Edits to an antibody Fv against large ribosomal subunit protein eL8

Target, large ribosomal subunit protein eL8: MAIYVKFQTPKEVQDLAYDLVEKARDTGKISKGANEVTKQVERGQAKLVVMAEDISPEEILAHMPVLCEEKNIPYAYVSSKDELGTSAGLHISTAAVAVLNPGKDKTTLETLVKKTSELKEQ

Starting design, numbered sequentially along each chain: VH: EVKLVESGGGLVQPGGSLKLSCATSGFTFSDYIMYWVRQNSEKRLEWVAFIHKTVGPEFYADIVKGRFTISRDNAKNTLYLQMSRLKSEDTAMYYCTRFLIGEDGNEERGGAFGDWGQGTLVTVSA VL: DIQMTQTTSSLSASLGDRVTISCRASQDISKYVNWYQQKPDGTVKLLIFYTSNLHSGVPSRFSGSGSGTDYSLTISNLEQEDIATYFCQQTNRYPLTFGGGTKLEIL

This is the structural model for those sequences.
Amino acid sequence: MAIYVKFQTPKEVQDLAYDLVEKARDTGKISKGANEVTKQVERGQAKLVVMAEDISPEEILAHMPVLCEEKNIPYAYVSSKDELGTSAGLHISTAAVAVLNPGKDKTTLETLVKKTSELKEQ
Amino acid sequence: EVKLVESGGGLVQPGGSLKLSCATSGFTFSDYIMYWVRQNSEKRLEWVAFIHKTVGPEFYADIVKGRFTISRDNAKNTLYLQMSRLKSEDTAMYYCTRFLIGEDGNEERGGAFGDWGQGTLVTVSA
Amino acid sequence: DIQMTQTTSSLSASLGDRVTISCRASQDISKYVNWYQQKPDGTVKLLIFYTSNLHSGVPSRFSGSGSGTDYSLTISNLEQEDIATYFCQQTNRYPLTFGGGTKLEIL
């Protein structure tokens, strides 16, 4: 596992994360890229951070789990930076996405927060 | 012009301590991940430690964990390496490096050590 | 950890020659390979990042190529200032690792 990946995420949960990113893009608000996501986490504006597990160099996201824990912001993982980029509406990959406002998909956000909390504890 | 200037190296006995400094200029120091990299007498390069630009963890090579501490002072634009319980295998030239992610701003092109200091020699006599 | 191997530790060539320095990774590193030049005085500079991209200020006679596990640095029109040791490095997987270096001497 990469140095910033703190727990294994089942495919089912990953699919929910991709879906939430897409829906929040369309009906809510997201931030994209490691630097922008970091700023939103520092400001306390992120509701959830989604990180790709396949980032190189891993140093890009080395700080993110610690920062999120300090700010009490949930975080989740997906396997593919390319698919995360596509879900965020980009033509390129992205390392991370912050969900600032889930829009119409509050239920998926709540489910992801619960599932990732359970995964983090184990 | 980016400048990295290491200092603090010298001759030390096993079990001793040294503190290395790297004075930086020509860039916004607080925006960058910084590394210490060393080169041993066999000319092999190996990473030693890195520190992120934000609140976050420091990372160490296994062979120095618990003995070395990397730190930074963003107000002084200075990177540090506190070395303790030094061993003969710690003898090396120690380089301060700036780690660039997407050297041309493109994160998909990975990371690289875009800038290196001149190095400071640490000799641990047995 | 990913091992980076430069099997040629020393290489001799003449001014004006074209030389190729090889580097092999112990596993696929997806083109996350950098090349560094270390002059005899110990000065280290980045030459190439992400397999083939020249760092700012690097002469175009330097080029890089490769994929998968096999990568190379090519120096065309060898010049006196190219006397140095050349290191490859991977950043695909933590921890980053360097090759053992290839020392270039000019006859």

All structures and binding effects below were predicted by computation, and none was measured in a laboratory.

Round 1. Heavy Phe50→Pro was predicted to weaken binding greatly, and the starting design remained the parent. The CDR-H2 phenylalanine had rested against target Glu59 and Ala62, whereas the variant could not be placed reliably. Proline probably removed a needed surface and may also have distorted the backbone.

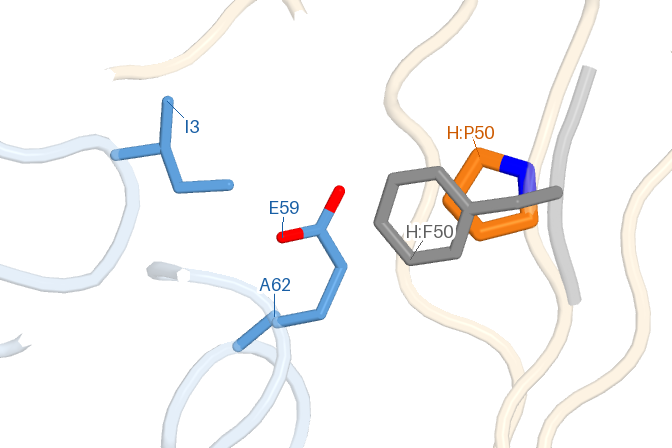
Heavy Phe50→Pro is shown with the old side chain in gray, the new one in orange and target Ile3, Glu59 and Ala62 in blue. Only one of the repeated predictions is pictured each time, with dashes for its possible hydrogen bonds; some don't hold up in repeat predictions, and the text doesn't count them.

Round 2. Heavy Glu107→Arg with light Arg93→Lys and Tyr94→Phe was computed to be favorable, and this design became the parent. In CDR-L3, Phe94 kept the tyrosine's contacts with target Ile3 and Glu58, including a backbone hydrogen bond to Glu58, and also reached target Glu59. Light Lys93 only grazed Glu58, like the arginine, and heavy Arg107 made no lasting contact. Heavy Phe50 gained target Ile3, while heavy Lys53 lost its hydrogen bond to target Asn35. Closer nonpolar packing may have helped, but no edit was isolated.

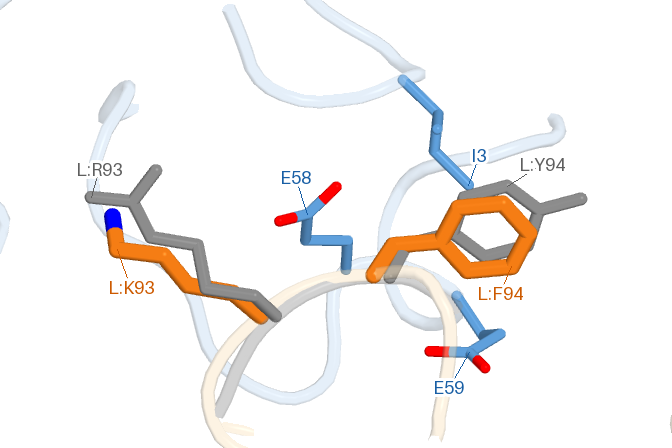
Light Tyr94→Phe and Arg93→Lys are shown with target Ile3, Glu58 and Glu59.

Round 3. Heavy His52→Arg, Ile101→Phe and Gly110→Thr made the design far less likely to bind, by the model, and were dropped. In the parent, heavy His52 hydrogen-bonded to target His63, while CDR-H3 Ile101 lay against target Ile60 and Gly110 skimmed target Pro57. All three replacements were larger and may have crowded the interface, but no dependable complex emerged to show this.

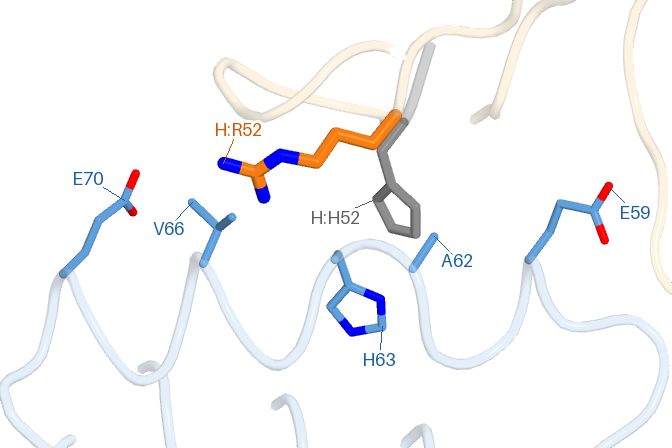
Heavy His52→Arg is shown with target Glu59, Ala62, His63, Val66 and Glu70.

Round 4. Heavy Tyr35→Arg and Phe59→Ile with light Phe94→Met gave what was expected to be a much weaker binder, so the parent stayed. In CDR-H1, Arg35 replaced a hydrogen bond to target Glu59 with a salt bridge. However, heavy Ile59 lost target Ala62 and scarcely reached target Ile3, and light Met94 lost Ile3 and the backbone bond to target Glu58. Heavy Phe50 also left Ile3, suggesting that the aromatic cluster around it had come apart.

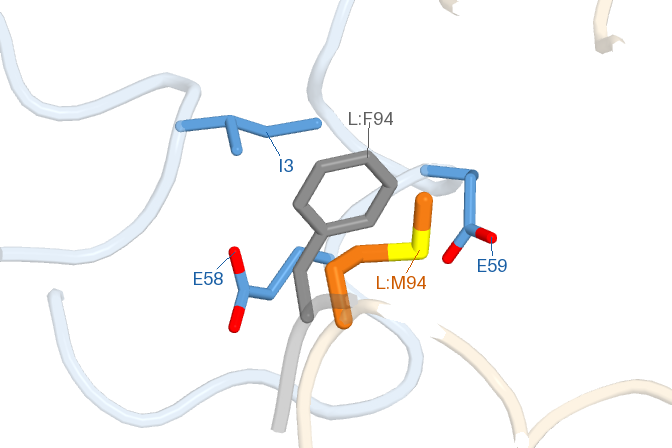
Light Phe94→Met is shown with target Ile3, Glu58 and Glu59.

Round 5. Heavy His52→Tyr was predicted to strengthen binding and was carried forward. Both residues hydrogen-bonded to and lay against target His63, so the contacts did not explain the gain. The larger ring may have fitted this helical surface better.

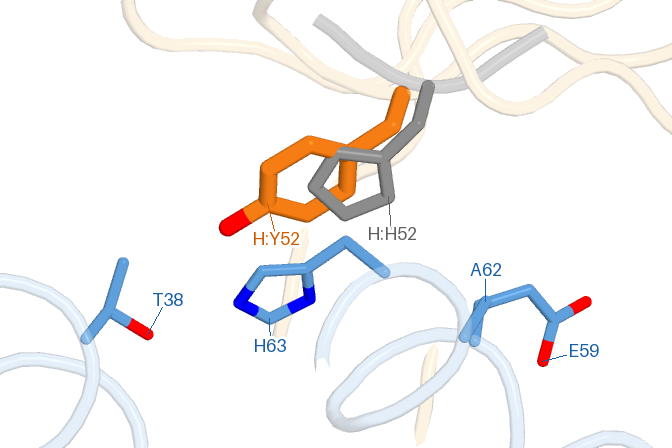
Heavy His52→Tyr is shown with target Thr38, Glu59, Ala62 and His63.

Round 6. Heavy Phe59→Tyr and Gly111→Glu with light Phe94→Tyr were computed to be strongly unfavorable and were discarded. The new hydroxyls formed hydrogen bonds, heavy Tyr59 to the backbone of target Ala62 and light Tyr94 to target Glu59. Heavy Glu111 pressed against target Pro57, while heavy Tyr35, Phe99 and Ile101 lost their packing with target Glu59, Pro57 and Ile60, respectively. A glutamate near this acidic stretch may have cost more than the bonds returned.

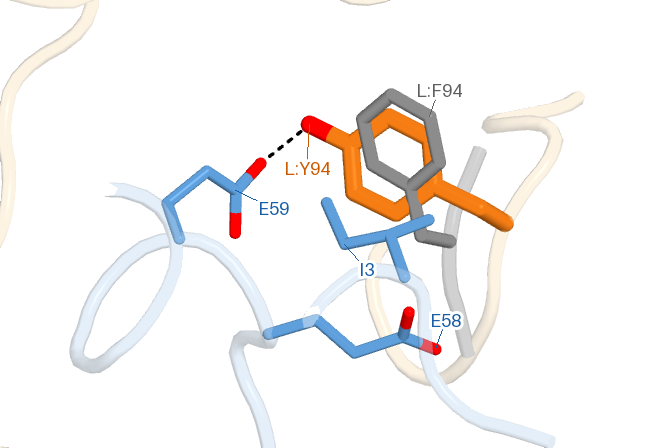
Light Phe94→Tyr is shown with target Ile3, Glu58 and Glu59.

Round 7. Light Lys93→Arg left predicted binding essentially unchanged, and the parent kept lysine. Arginine turned a glancing contact with target Glu58 into close packing and a salt bridge. Competition from water may have offset the value of this charge pair.

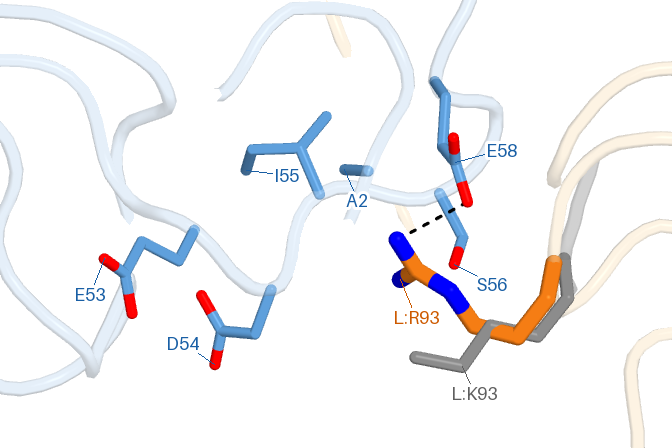
Light Lys93→Arg is shown with target Asp54, Ile55, Ser56 and Glu58.

Round 8. Heavy Tyr35→Arg, now alone, made the design less likely to bind, by the model, and was not kept. Tyrosine had both hydrogen-bonded to target Glu59 and rested against it, whereas arginine offered only a salt bridge. A rigid ring with a hydroxyl apparently suited this glutamate better than a flexible, opposite charge.

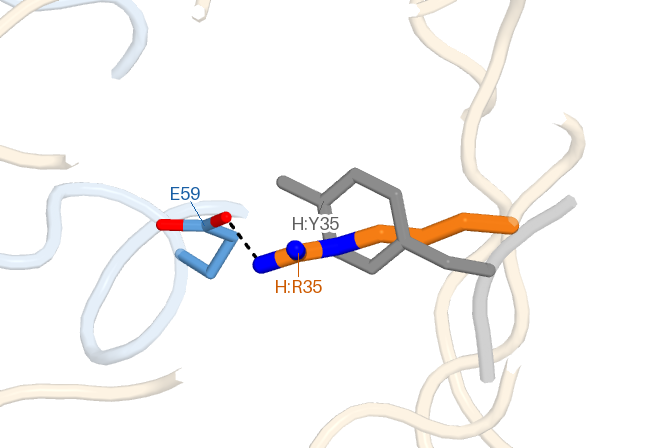
Heavy Tyr35→Arg is shown with target Glu59.

Round 9. Heavy Phe99→Asn with light Tyr32→Ala and Thr91→Ser was computed to be about neutral, and the parent stood. Heavy position 99 lost target Pro57 and Glu59, and heavy Ile101 lost target Ile60. In CDR-L1, position 32 gave up its contact with target Ser56 and its hydrogen bond to target Lys81, while light position 91 remained marginal. These contacts may have contributed little, or the edits may have offset one another.

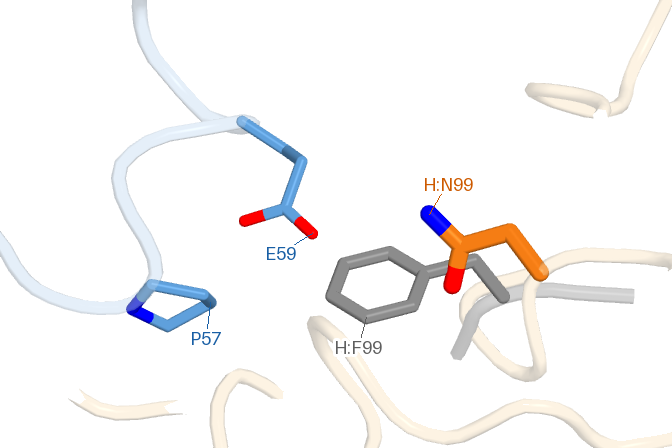
Heavy Phe99→Asn is shown with target Pro57 and Glu59.

Round 10. Heavy Tyr52→His, Phe59→Trp and Arg107→Lys were expected to give a weaker binder and were set aside. Heavy His52 still bonded to target His63, Trp59 still covered target Ile3 and Ala62, and Lys53 regained its bond to target Asn35. Heavy Lys107 only brushed target Ile92, which the arginine had contacted closely in this parent. Reversing the round 5 edit plausibly explained at least part of the decline.

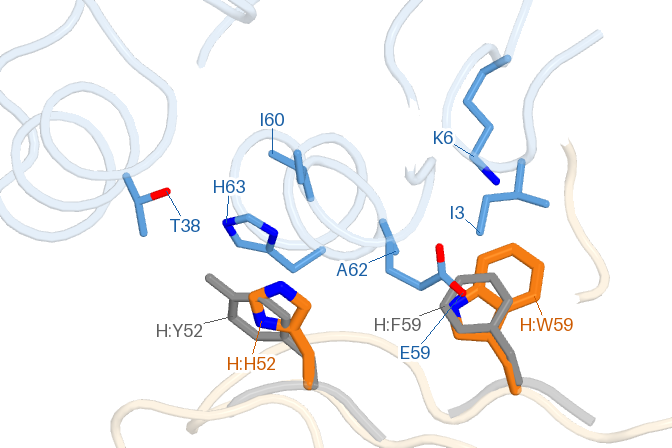
Heavy Tyr52→His and Phe59→Trp are shown with target Ile3, Glu59, Ala62 and His63.

Round 11. Heavy Tyr35→Asn and Glu108→Thr with light Tyr32→Glu were predicted to weaken binding sharply, leaving the parent in place. Light Glu32 formed a hydrogen bond to target Ser56 and a salt bridge with target Lys81, and heavy position 108 had no stable contact before or after. The short heavy Asn35 no longer held target Glu59. The Fv shifted, giving heavy Tyr52 new bonds to the target backbone but taking heavy Phe50 off target Ile3 and Ala62. As in round 8, the tyrosine's hold on Glu59 seemed hard to replace.

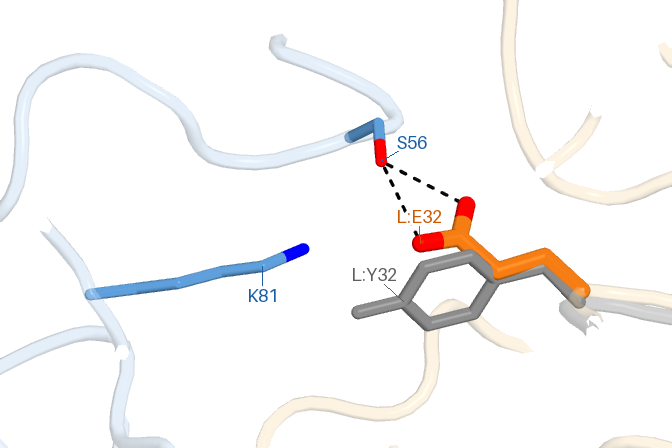
Light Tyr32→Glu is shown with target Ser56 and Lys81, with the old binder laid onto the new pose.

Round 12. Heavy Phe99→Asn and Gly110→Tyr with light Phe94→Lys were computed to be highly unfavorable and were not adopted. No reliable binding arrangement was found. Since heavy Asn99 had been tolerated in round 9, the likelier causes were a bulky heavy Tyr110 beside target Ser56 and Pro57, or a charged light Lys94 where a ring had met target Ile3, Glu58 and Glu59.

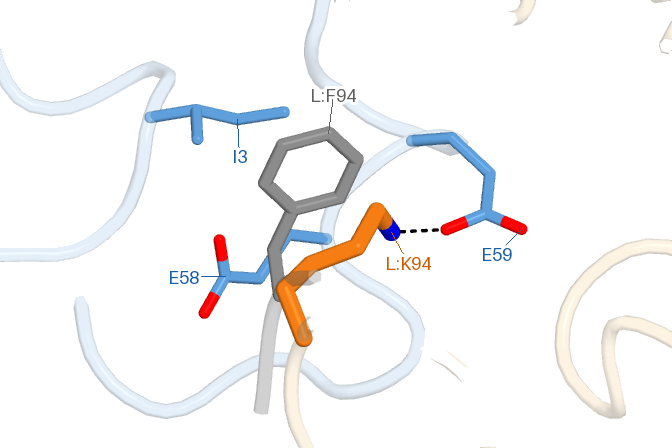
Light Phe94→Lys is shown with target Ile3, Glu58 and Glu59.

Round 13. Heavy Pro57→Val with light Thr91→Asn and Lys93→Arg made the design more likely to bind, by the model, and it became the parent. Heavy Val57 kept the proline's contacts with target His63 and Val66. Light Asn91, previously marginal as threonine, hydrogen-bonded to target Glu59. Light Arg93 formed a salt bridge with target Glu58 and hydrogen bonds to target Ser56 and the backbone of Asp54 and Ile55. Heavy Glu103 gained a bond to target Asn35 and light Tyr32 one to the Ser56 backbone, although heavy Phe99 lost target Pro57. Arginine alone had been neutral in round 7, so the gain apparently required one or both accompanying edits.

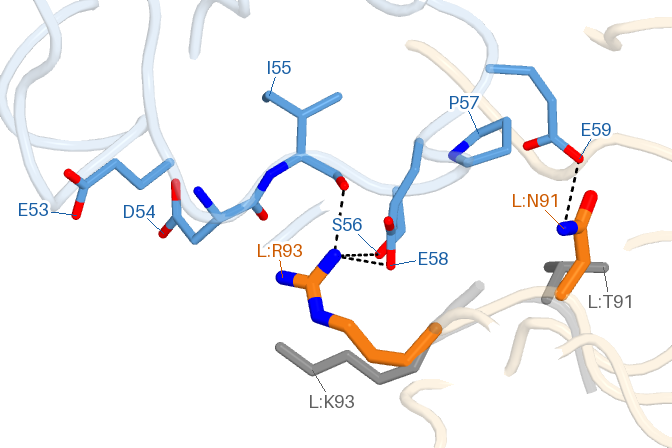
Light Lys93→Arg and Thr91→Asn are shown with target Asp54, Ile55, Ser56, Glu58 and Glu59.

Round 14. Light Arg93→His was predicted to weaken binding, and arginine was retained. Histidine made only faint contact with target Glu58 and none of the bonds to the target's Asp54–Ser56 loop. Light Asn91 also lost its bond to target Glu59, and light Tyr32 its bond to the Ser56 backbone. Arginine's reach and multiple donors probably supported this wider network.

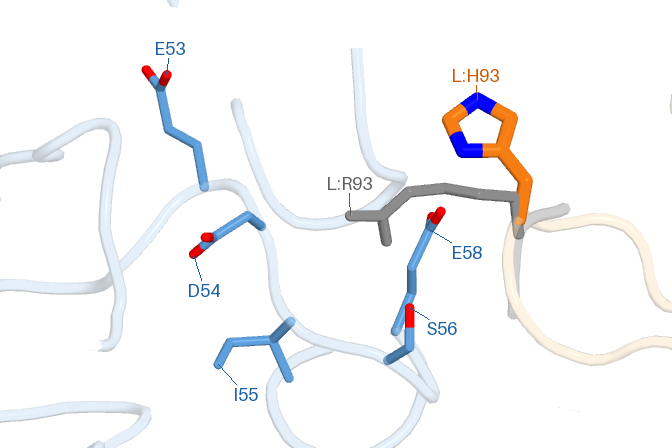
Light Arg93→His is shown with target Asp54, Ile55, Ser56 and Glu58.

Round 15. Heavy Gly102→Pro and Gly111→Met with light Asn92→Tyr produced an expected weaker binder, and the parent was kept. Heavy position 102 stayed clear of the target, while Met111 settled against target Pro57. Light Tyr92 kept its backbone bond to target Ser56 but traded the side-chain hydrogen bond for packing. Bonds from heavy Glu103 to target Asn35, light Asn91 to target Glu59 and light Arg93 to the target Ile55 backbone disappeared. Added bulk or stiffness may have disturbed these polar contacts.

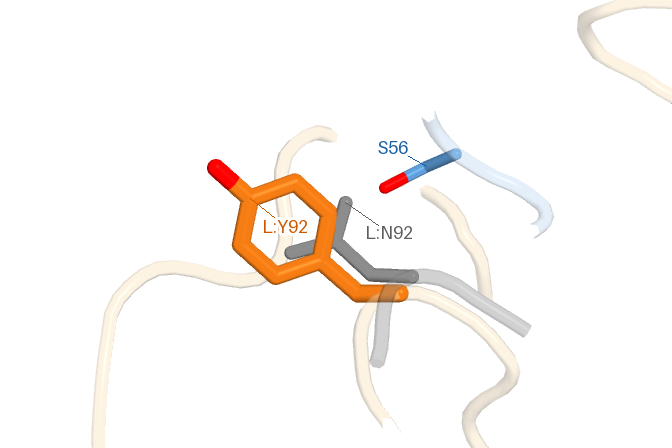
Light Asn92→Tyr is shown with target Ser56.

The best design came from round 13. It differed from the start by heavy His52→Tyr, Pro57→Val and Glu107→Arg and light Thr91→Asn and Tyr94→Phe. Its interface was modelled with confidence, and it was predicted to be far more likely to bind than the starting design.

Final design: VH: EVKLVESGGGLVQPGGSLKLSCATSGFTFSDYIMYWVRQNSEKRLEWVAFIYKTVGVEFYADIVKGRFTISRDNAKNTLYLQMSRLKSEDTAMYYCTRFLIGEDGNRERGGAFGDWGQGTLVTVSA VL: DIQMTQTTSSLSASLGDRVTISCRASQDISKYVNWYQQKPDGTVKLLIFYTSNLHSGVPSRFSGSGSGTDYSLTISNLEQEDIATYFCQQNNRFPLTFGGGTKLEIL

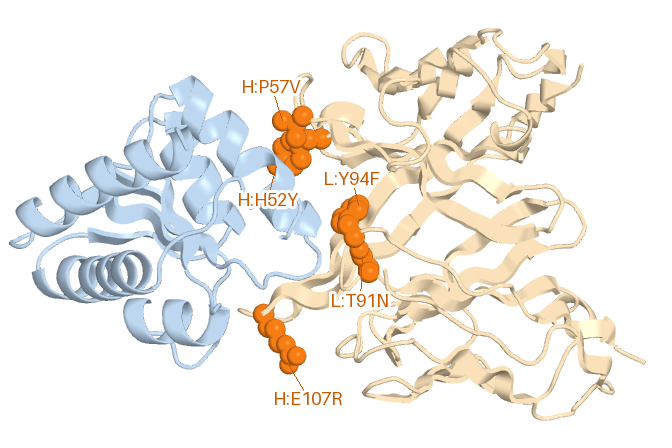
The final complex is shown with the target in pale blue, the binder in pale orange and side chains that differ from the start as orange spheres.

The predictions favored aromatic residues around the target's Glu58–His63 helical stretch and nearby Ile3. Heavy Tyr35 and Tyr52 combined ring contact with hydrogen bonds to target Glu59 and His63, respectively, and each did better than its singly tested alternative. Phenylalanines at heavy 50 and 59 and light 94 covered target Ile3, and heavy Val57 supplied nonpolar contact with target Val66. Along the target's Asp54–Glu59 segment, the favored design offered polar groups from light Asn91, Asn92 and a long, positively charged Arg93. Heavy Phe99 and light Tyr32 appeared more dispensable, at least before round 13.

The predictions disfavored proline at heavy 50, loss of tyrosine at heavy 35 and histidine at light 93. Designs that enlarged heavy Gly110 or Gly111 or removed the ring at light 94 also fared poorly, although those edits were only tested alongside others. An added salt bridge did not by itself improve predicted binding.